Scientist: The target is a bacterial PilT protein domain-containing protein: MGRTEQPRLVHLDTHVVIWLYEGRDEQFSPAARAYIERGPCCISPMVRLELQYLYEVGRNDLDAETVLTALRQIMDLGIARADFDAVVQSALLLTWTRDAFDRLIAANAQHDGALLVTRDQRIREHFAGAVW

The starting antibody Fv, numbered sequentially along its heavy (HC) and light (LC) chains, is: VH: EVQLQESGPSLVKPSQTLSLTCSVTGDSVTNMNLSWIRKFPGNKLEYMGYINVDGLPYYHPSLKSRISITRDTSKNQYYLQLNSVTTEDTATYYCASNQQVVWGAGTTVTVSS VL: DIVLTQSPATLSVTPGDSVSLSCRASQSVGRALHWYQQKSHESPRLLIKYASESLSGIPSRFSGSGSGTDFTLSINSVETEDFGMYFCQQLFLFPPTFGGGTKLEIK

Colleague: All structures and binding outcomes here are computed predictions, not measurements.

Scientist: Is HC Q99R with LC L91K/F94R bad news for binding?

Colleague: No, it's predicted to be good news, and this becomes the running best. LC Phe94 has no stable contact, whereas arginine lies against target Glu22 and hydrogen-bonds to its backbone, despite the like charge of target Arg24 nearby. LC Lys91 keeps leucine's contact with target Leu62, and HC residue 99 moves from target Tyr55 and Asp61 to Gly58. Elsewhere, HC Leu56 gains target Gln27, while HC Asn33 loses its bond to the target's Arg59 backbone. No single mutation can take the credit.

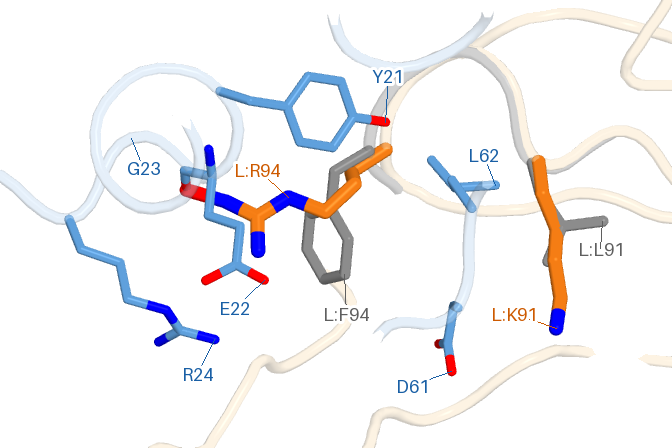
LC L91K/F94R near target Glu22, Arg24 and Leu62, with old side chains gray, new ones orange and target residues blue. Here and below, any dashes link polar atoms that lie close in one sampled model; a bond that most other predictions lack is treated as absent in the text.

Scientist: Does HC T30D/N98H with LC A32G weaken or strengthen the association?

Colleague: It weakens it greatly in the prediction. In the running best, HC Asn98 hydrogen-bonds to target Asp61 and the Gly58 backbone, the HC Thr30 backbone bonds to target Arg59, and LC Ala32 grazes target Thr66. Histidine may not reproduce asparagine's bonding geometry, but this candidate has no reliable bound structure to check.

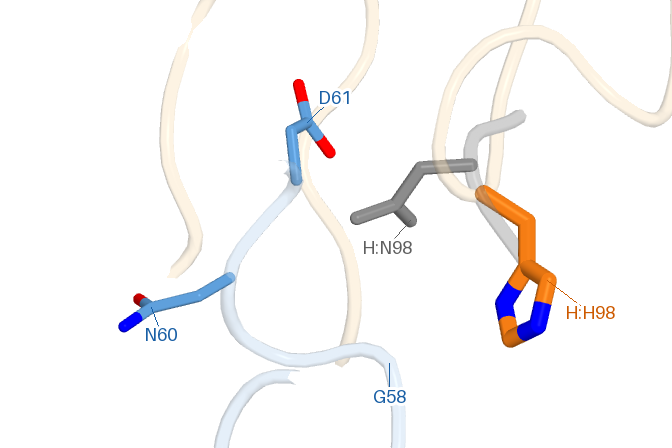
HC N98H near target Gly58, Asn60 and Asp61.

Scientist: Explain briefly how LC A32R/Y50V/L93E changes binding.

Colleague: It sharply erodes predicted binding, leaving the antibody's placement uncertain. LC Tyr50 rests against target Tyr55 and Asp63 and bonds to the latter's backbone; valine has neither its reach nor its hydroxyl. LC Ala32 and Leu93 make only glancing contacts, though charges there could also hurt.

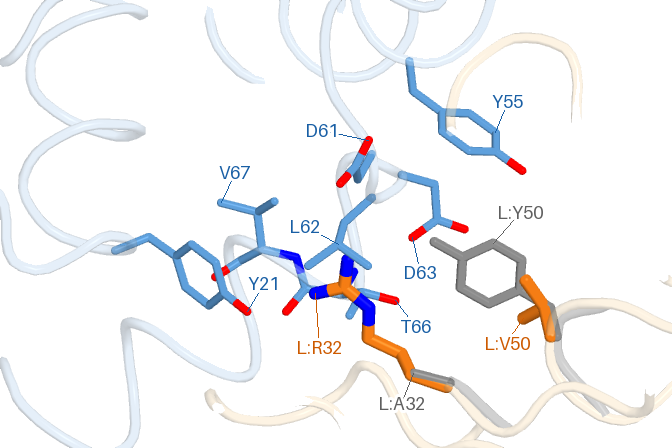
LC A32R/Y50V laid onto the running best's pose, near target Tyr55, Asp63 and Thr66.

Scientist: Would HC M32D/L56T with LC F92S tighten or loosen the grip?

Colleague: Loosen it a great deal, as modelled, with no convincing complex. LC Phe92 covers Thr69, Ala70 and Gln73 on a target helix, HC Leu56 sits against target Arg24 and Gln27, and HC Met32 brushes target Gly58. Smaller, polar replacements probably sacrifice packing, but their effects can't be separated.

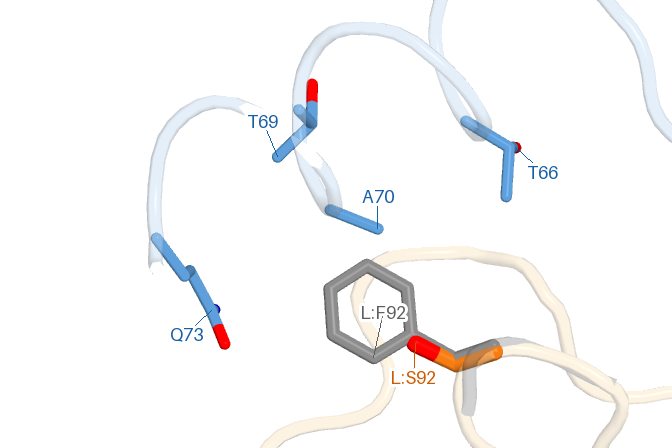
LC F92S laid onto the running best's pose, near target Thr69, Ala70 and Gln73.

Scientist: Indicate whether HC L56V alone raises, lowers or preserves binding.

Colleague: It lowers predicted binding steeply, and no dependable arrangement emerges. Valine is still hydrophobic, but shorter and branched nearer the backbone. That suggests fitting against target Arg24 and Gln27 takes leucine's length or shape.

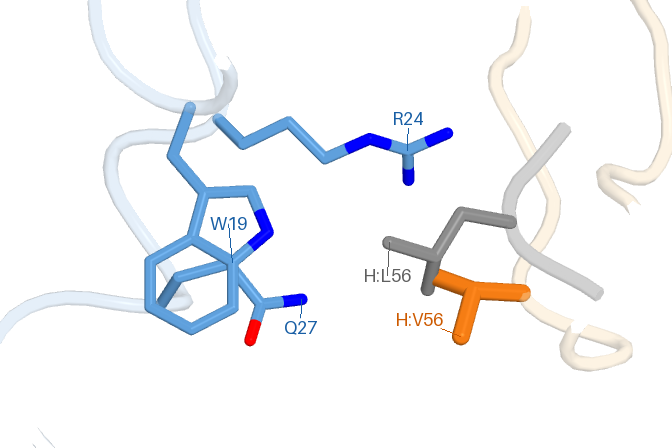
HC L56V near target Trp19, Arg24 and Gln27.

Scientist: Is HC D54E bad news for binding?

Colleague: No, the prediction is good news, and the mutation is carried forward. HC Asp54 only skims target Arg59, while glutamate hydrogen-bonds to target Trp19. The charge is unchanged, so the extra methylene probably helps by bringing the carboxylate within reach of the indole NH.

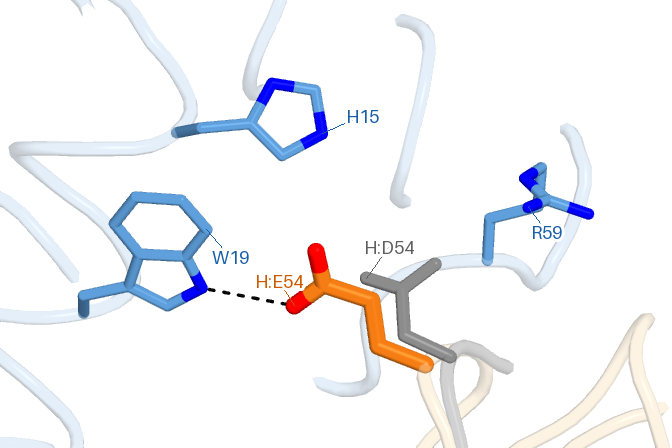
HC D54E near target His15, Trp19 and Arg59.

Scientist: Does HC L56F/N98Q with LC R94K weaken or strengthen the association?

Colleague: It's expected to weaken it severely. In the running best, HC Leu56 meets target Arg24 and Gln27, while HC Asn98 and LC Arg94 bond to the target backbone at Gly58 and Glu22, respectively. Each swap keeps broadly similar chemistry but changes shape, which may spoil those fits. The new contacts can't be trusted.

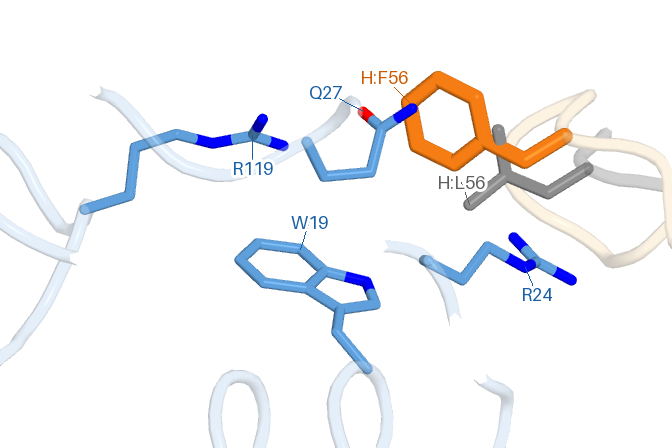
HC L56F near target Trp19, Arg24, Gln27 and Arg119.

Scientist: How does HC R99K with LC F92W/L93M change binding?

Colleague: It erodes computed binding, so the running best stands. HC Lys99 gives up arginine's packing on target Gly58 and merely grazes Val57. LC Trp92 keeps its backbone bond to target Tyr21 and its contacts with Thr69 and Ala70, but trades Gln73 for Thr66. LC Met93 loses leucine's faint contacts. Several small losses of fit may add up.

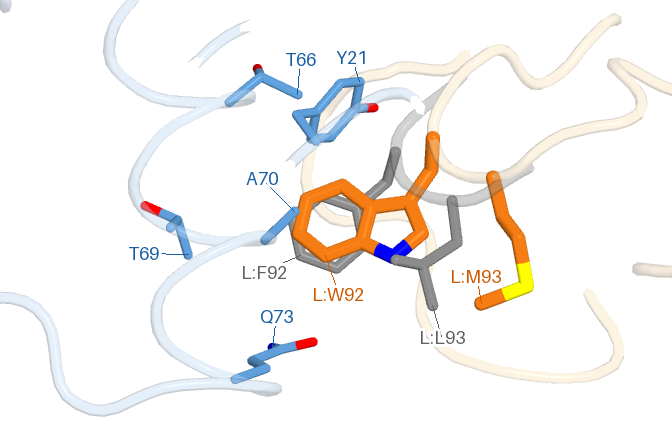
LC F92W/L93M near target Tyr21, Thr66, Thr69, Ala70 and Gln73.

Scientist: Would HC L56F by itself tighten or loosen the grip?

Colleague: Loosen it drastically, the prediction says, with no credible bound position. So this mutation is damaging without its earlier companions. The rigid ring may be too bulky beside target Arg24 and Gln27, perhaps disturbing the backbone bond to Arg24. Both smaller and larger hydrophobic residues fare worse than leucine.

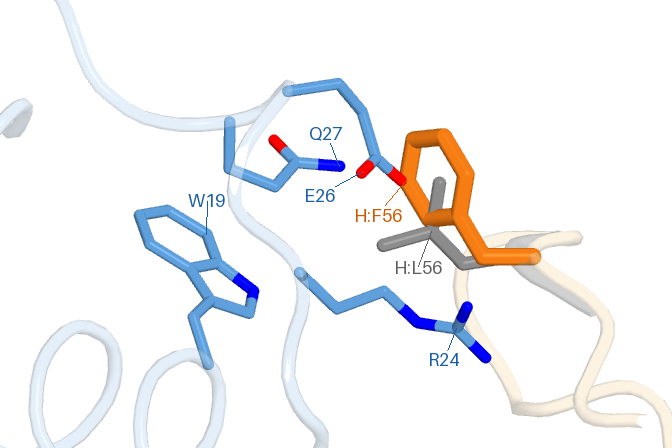
HC L56F near target Trp19, Arg24, Glu26 and Gln27.

Scientist: Does HC E54V/P57Q/N98S raise, lower or preserve binding?

Colleague: It lowers modelled binding greatly, and the complex is unresolved. Valine cannot make HC Glu54's bond to target Trp19. Replacing HC Pro57 may relax a backbone that bonds to target Arg24, and serine may fall short of target Gly58. Any of these could be responsible.

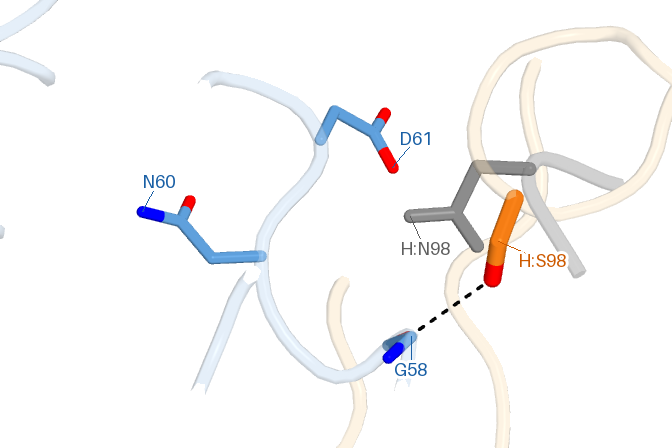
HC N98S near target Gly58, Asn60 and Asp61.

Scientist: Is HC N33Y bad news for binding?

Colleague: No, it's good news for predicted binding, giving a new running best. HC Asn33 hardly reaches target Gly58, Arg59 and Asp61. Tyrosine hydrogen-bonds to target Glu22 and Asn60 and packs against both, plus Arg59 and Asp61. Bridging helix and loop apparently outweighs losing HC Tyr50's bond to target Glu22 and LC Lys91's packing on target Asp61. LC Arg94 also no longer sits close to the positive target Arg24.

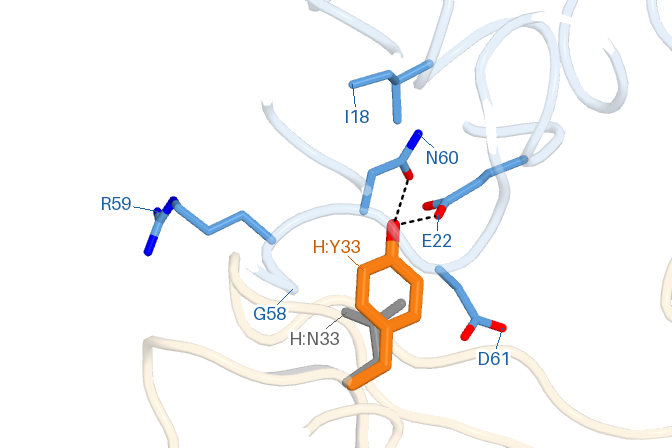
HC N33Y near target Glu22, Arg59, Asn60 and Asp61.

Scientist: Does HC Y50F/Q100K with LC R94L weaken or strengthen the association?

Colleague: It strengthens it in the prediction, and all three are kept. HC Phe50 still rests on target Glu22, shedding a hydroxyl that no longer bonds there. LC Leu94 forfeits arginine's bond to the target's Glu22 backbone but packs against both Tyr21 and Glu22. Nonpolar packing may suit this patch, though no mutation is isolated. HC residue 100 has no lasting contact either way, so contacts don't explain any contribution from it.

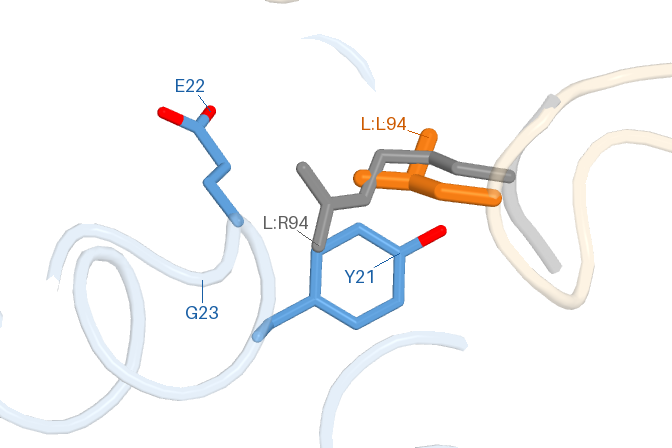
LC R94L near target Tyr21, Glu22 and Gly23.

Scientist: How does LC L94N change binding?

Colleague: It leaves predicted binding about as is, so leucine stays. Asparagine only brushes target Tyr21 and Glu22, which suggests leucine's closer packing there isn't essential.

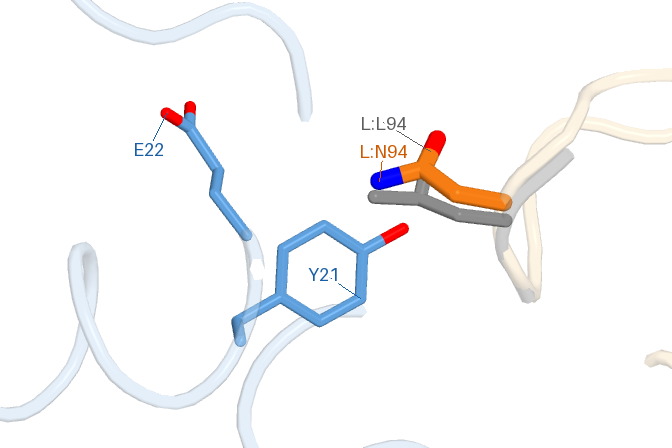
LC L94N near target Tyr21 and Glu22.

Scientist: Would HC Y58K tighten or loosen the grip?

Colleague: Loosen it, as computed. HC Tyr58 lightly touches target Glu22 and Arg24, whereas lysine bonds to the target backbone at Glu22 and Gly23 and lies against Arg24. However, HC Asn98 loses its bond to target Gly58, and LC Glu53 comes near the similarly negative target Asp63. Those distant costs may outweigh the local gains.

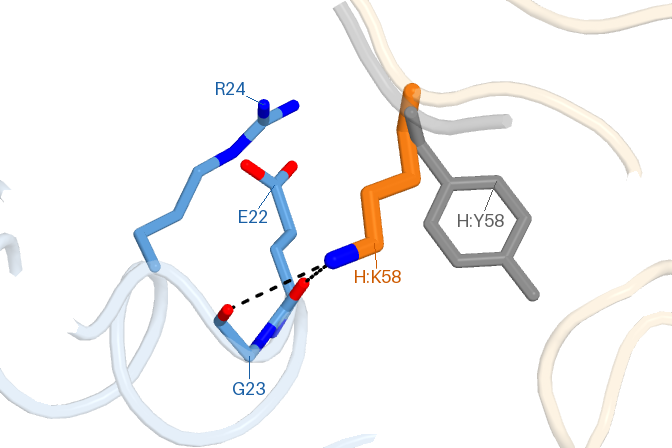
HC Y58K near target Glu22, Gly23 and Arg24.

Scientist: Which candidate is best overall?

Colleague: The one carrying HC N33Y/Y50F/D54E/Q99R/Q100K and LC L91K/F94L, predicted to bind far better than the start: VH: EVQLQESGPSLVKPSQTLSLTCSVTGDSVTNMYLSWIRKFPGNKLEYMGFINVEGLPYYHPSLKSRISITRDTSKNQYYLQLNSVTTEDTATYYCASNRKVVWGAGTTVTVSS VL: DIVLTQSPATLSVTPGDSVSLSCRASQSVGRALHWYQQKSHESPRLLIKYASESLSGIPSRFSGSGSGTDFTLSINSVETEDFGMYFCQQKFLLPPTFGGGTKLEIK

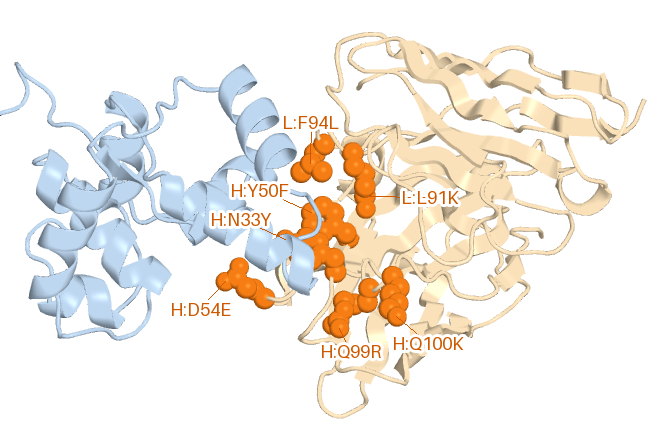
The final complex, with the target pale blue, the binder pale orange and side chains that differ from the start as orange spheres.

Scientist: What does this target want from a binder?

Colleague: The predictions favor tyrosine at HC 33 to span target Glu22 and the loop around Asn60, glutamate at HC 54 to reach target Trp19, and leucine at HC 56 against target Arg24 and Gln27. Single mutations support each.

With less direct evidence, they favor HC Asn98 bonding to target Gly58, aromatic LC Tyr50 against target Tyr55 and Asp63, and LC Phe92 on the target helix around Ala70. Positive LC Lys91 forms a salt bridge with target Asp61 in the final model, while LC 94 accepts leucine or asparagine.

They argue against resizing HC Leu56, putting lysine at HC 58 and, more tentatively, replacing HC Asn98 or shrinking those LC aromatics. Even a conservative swap or an added hydrogen bond has to be judged across the whole predicted interface.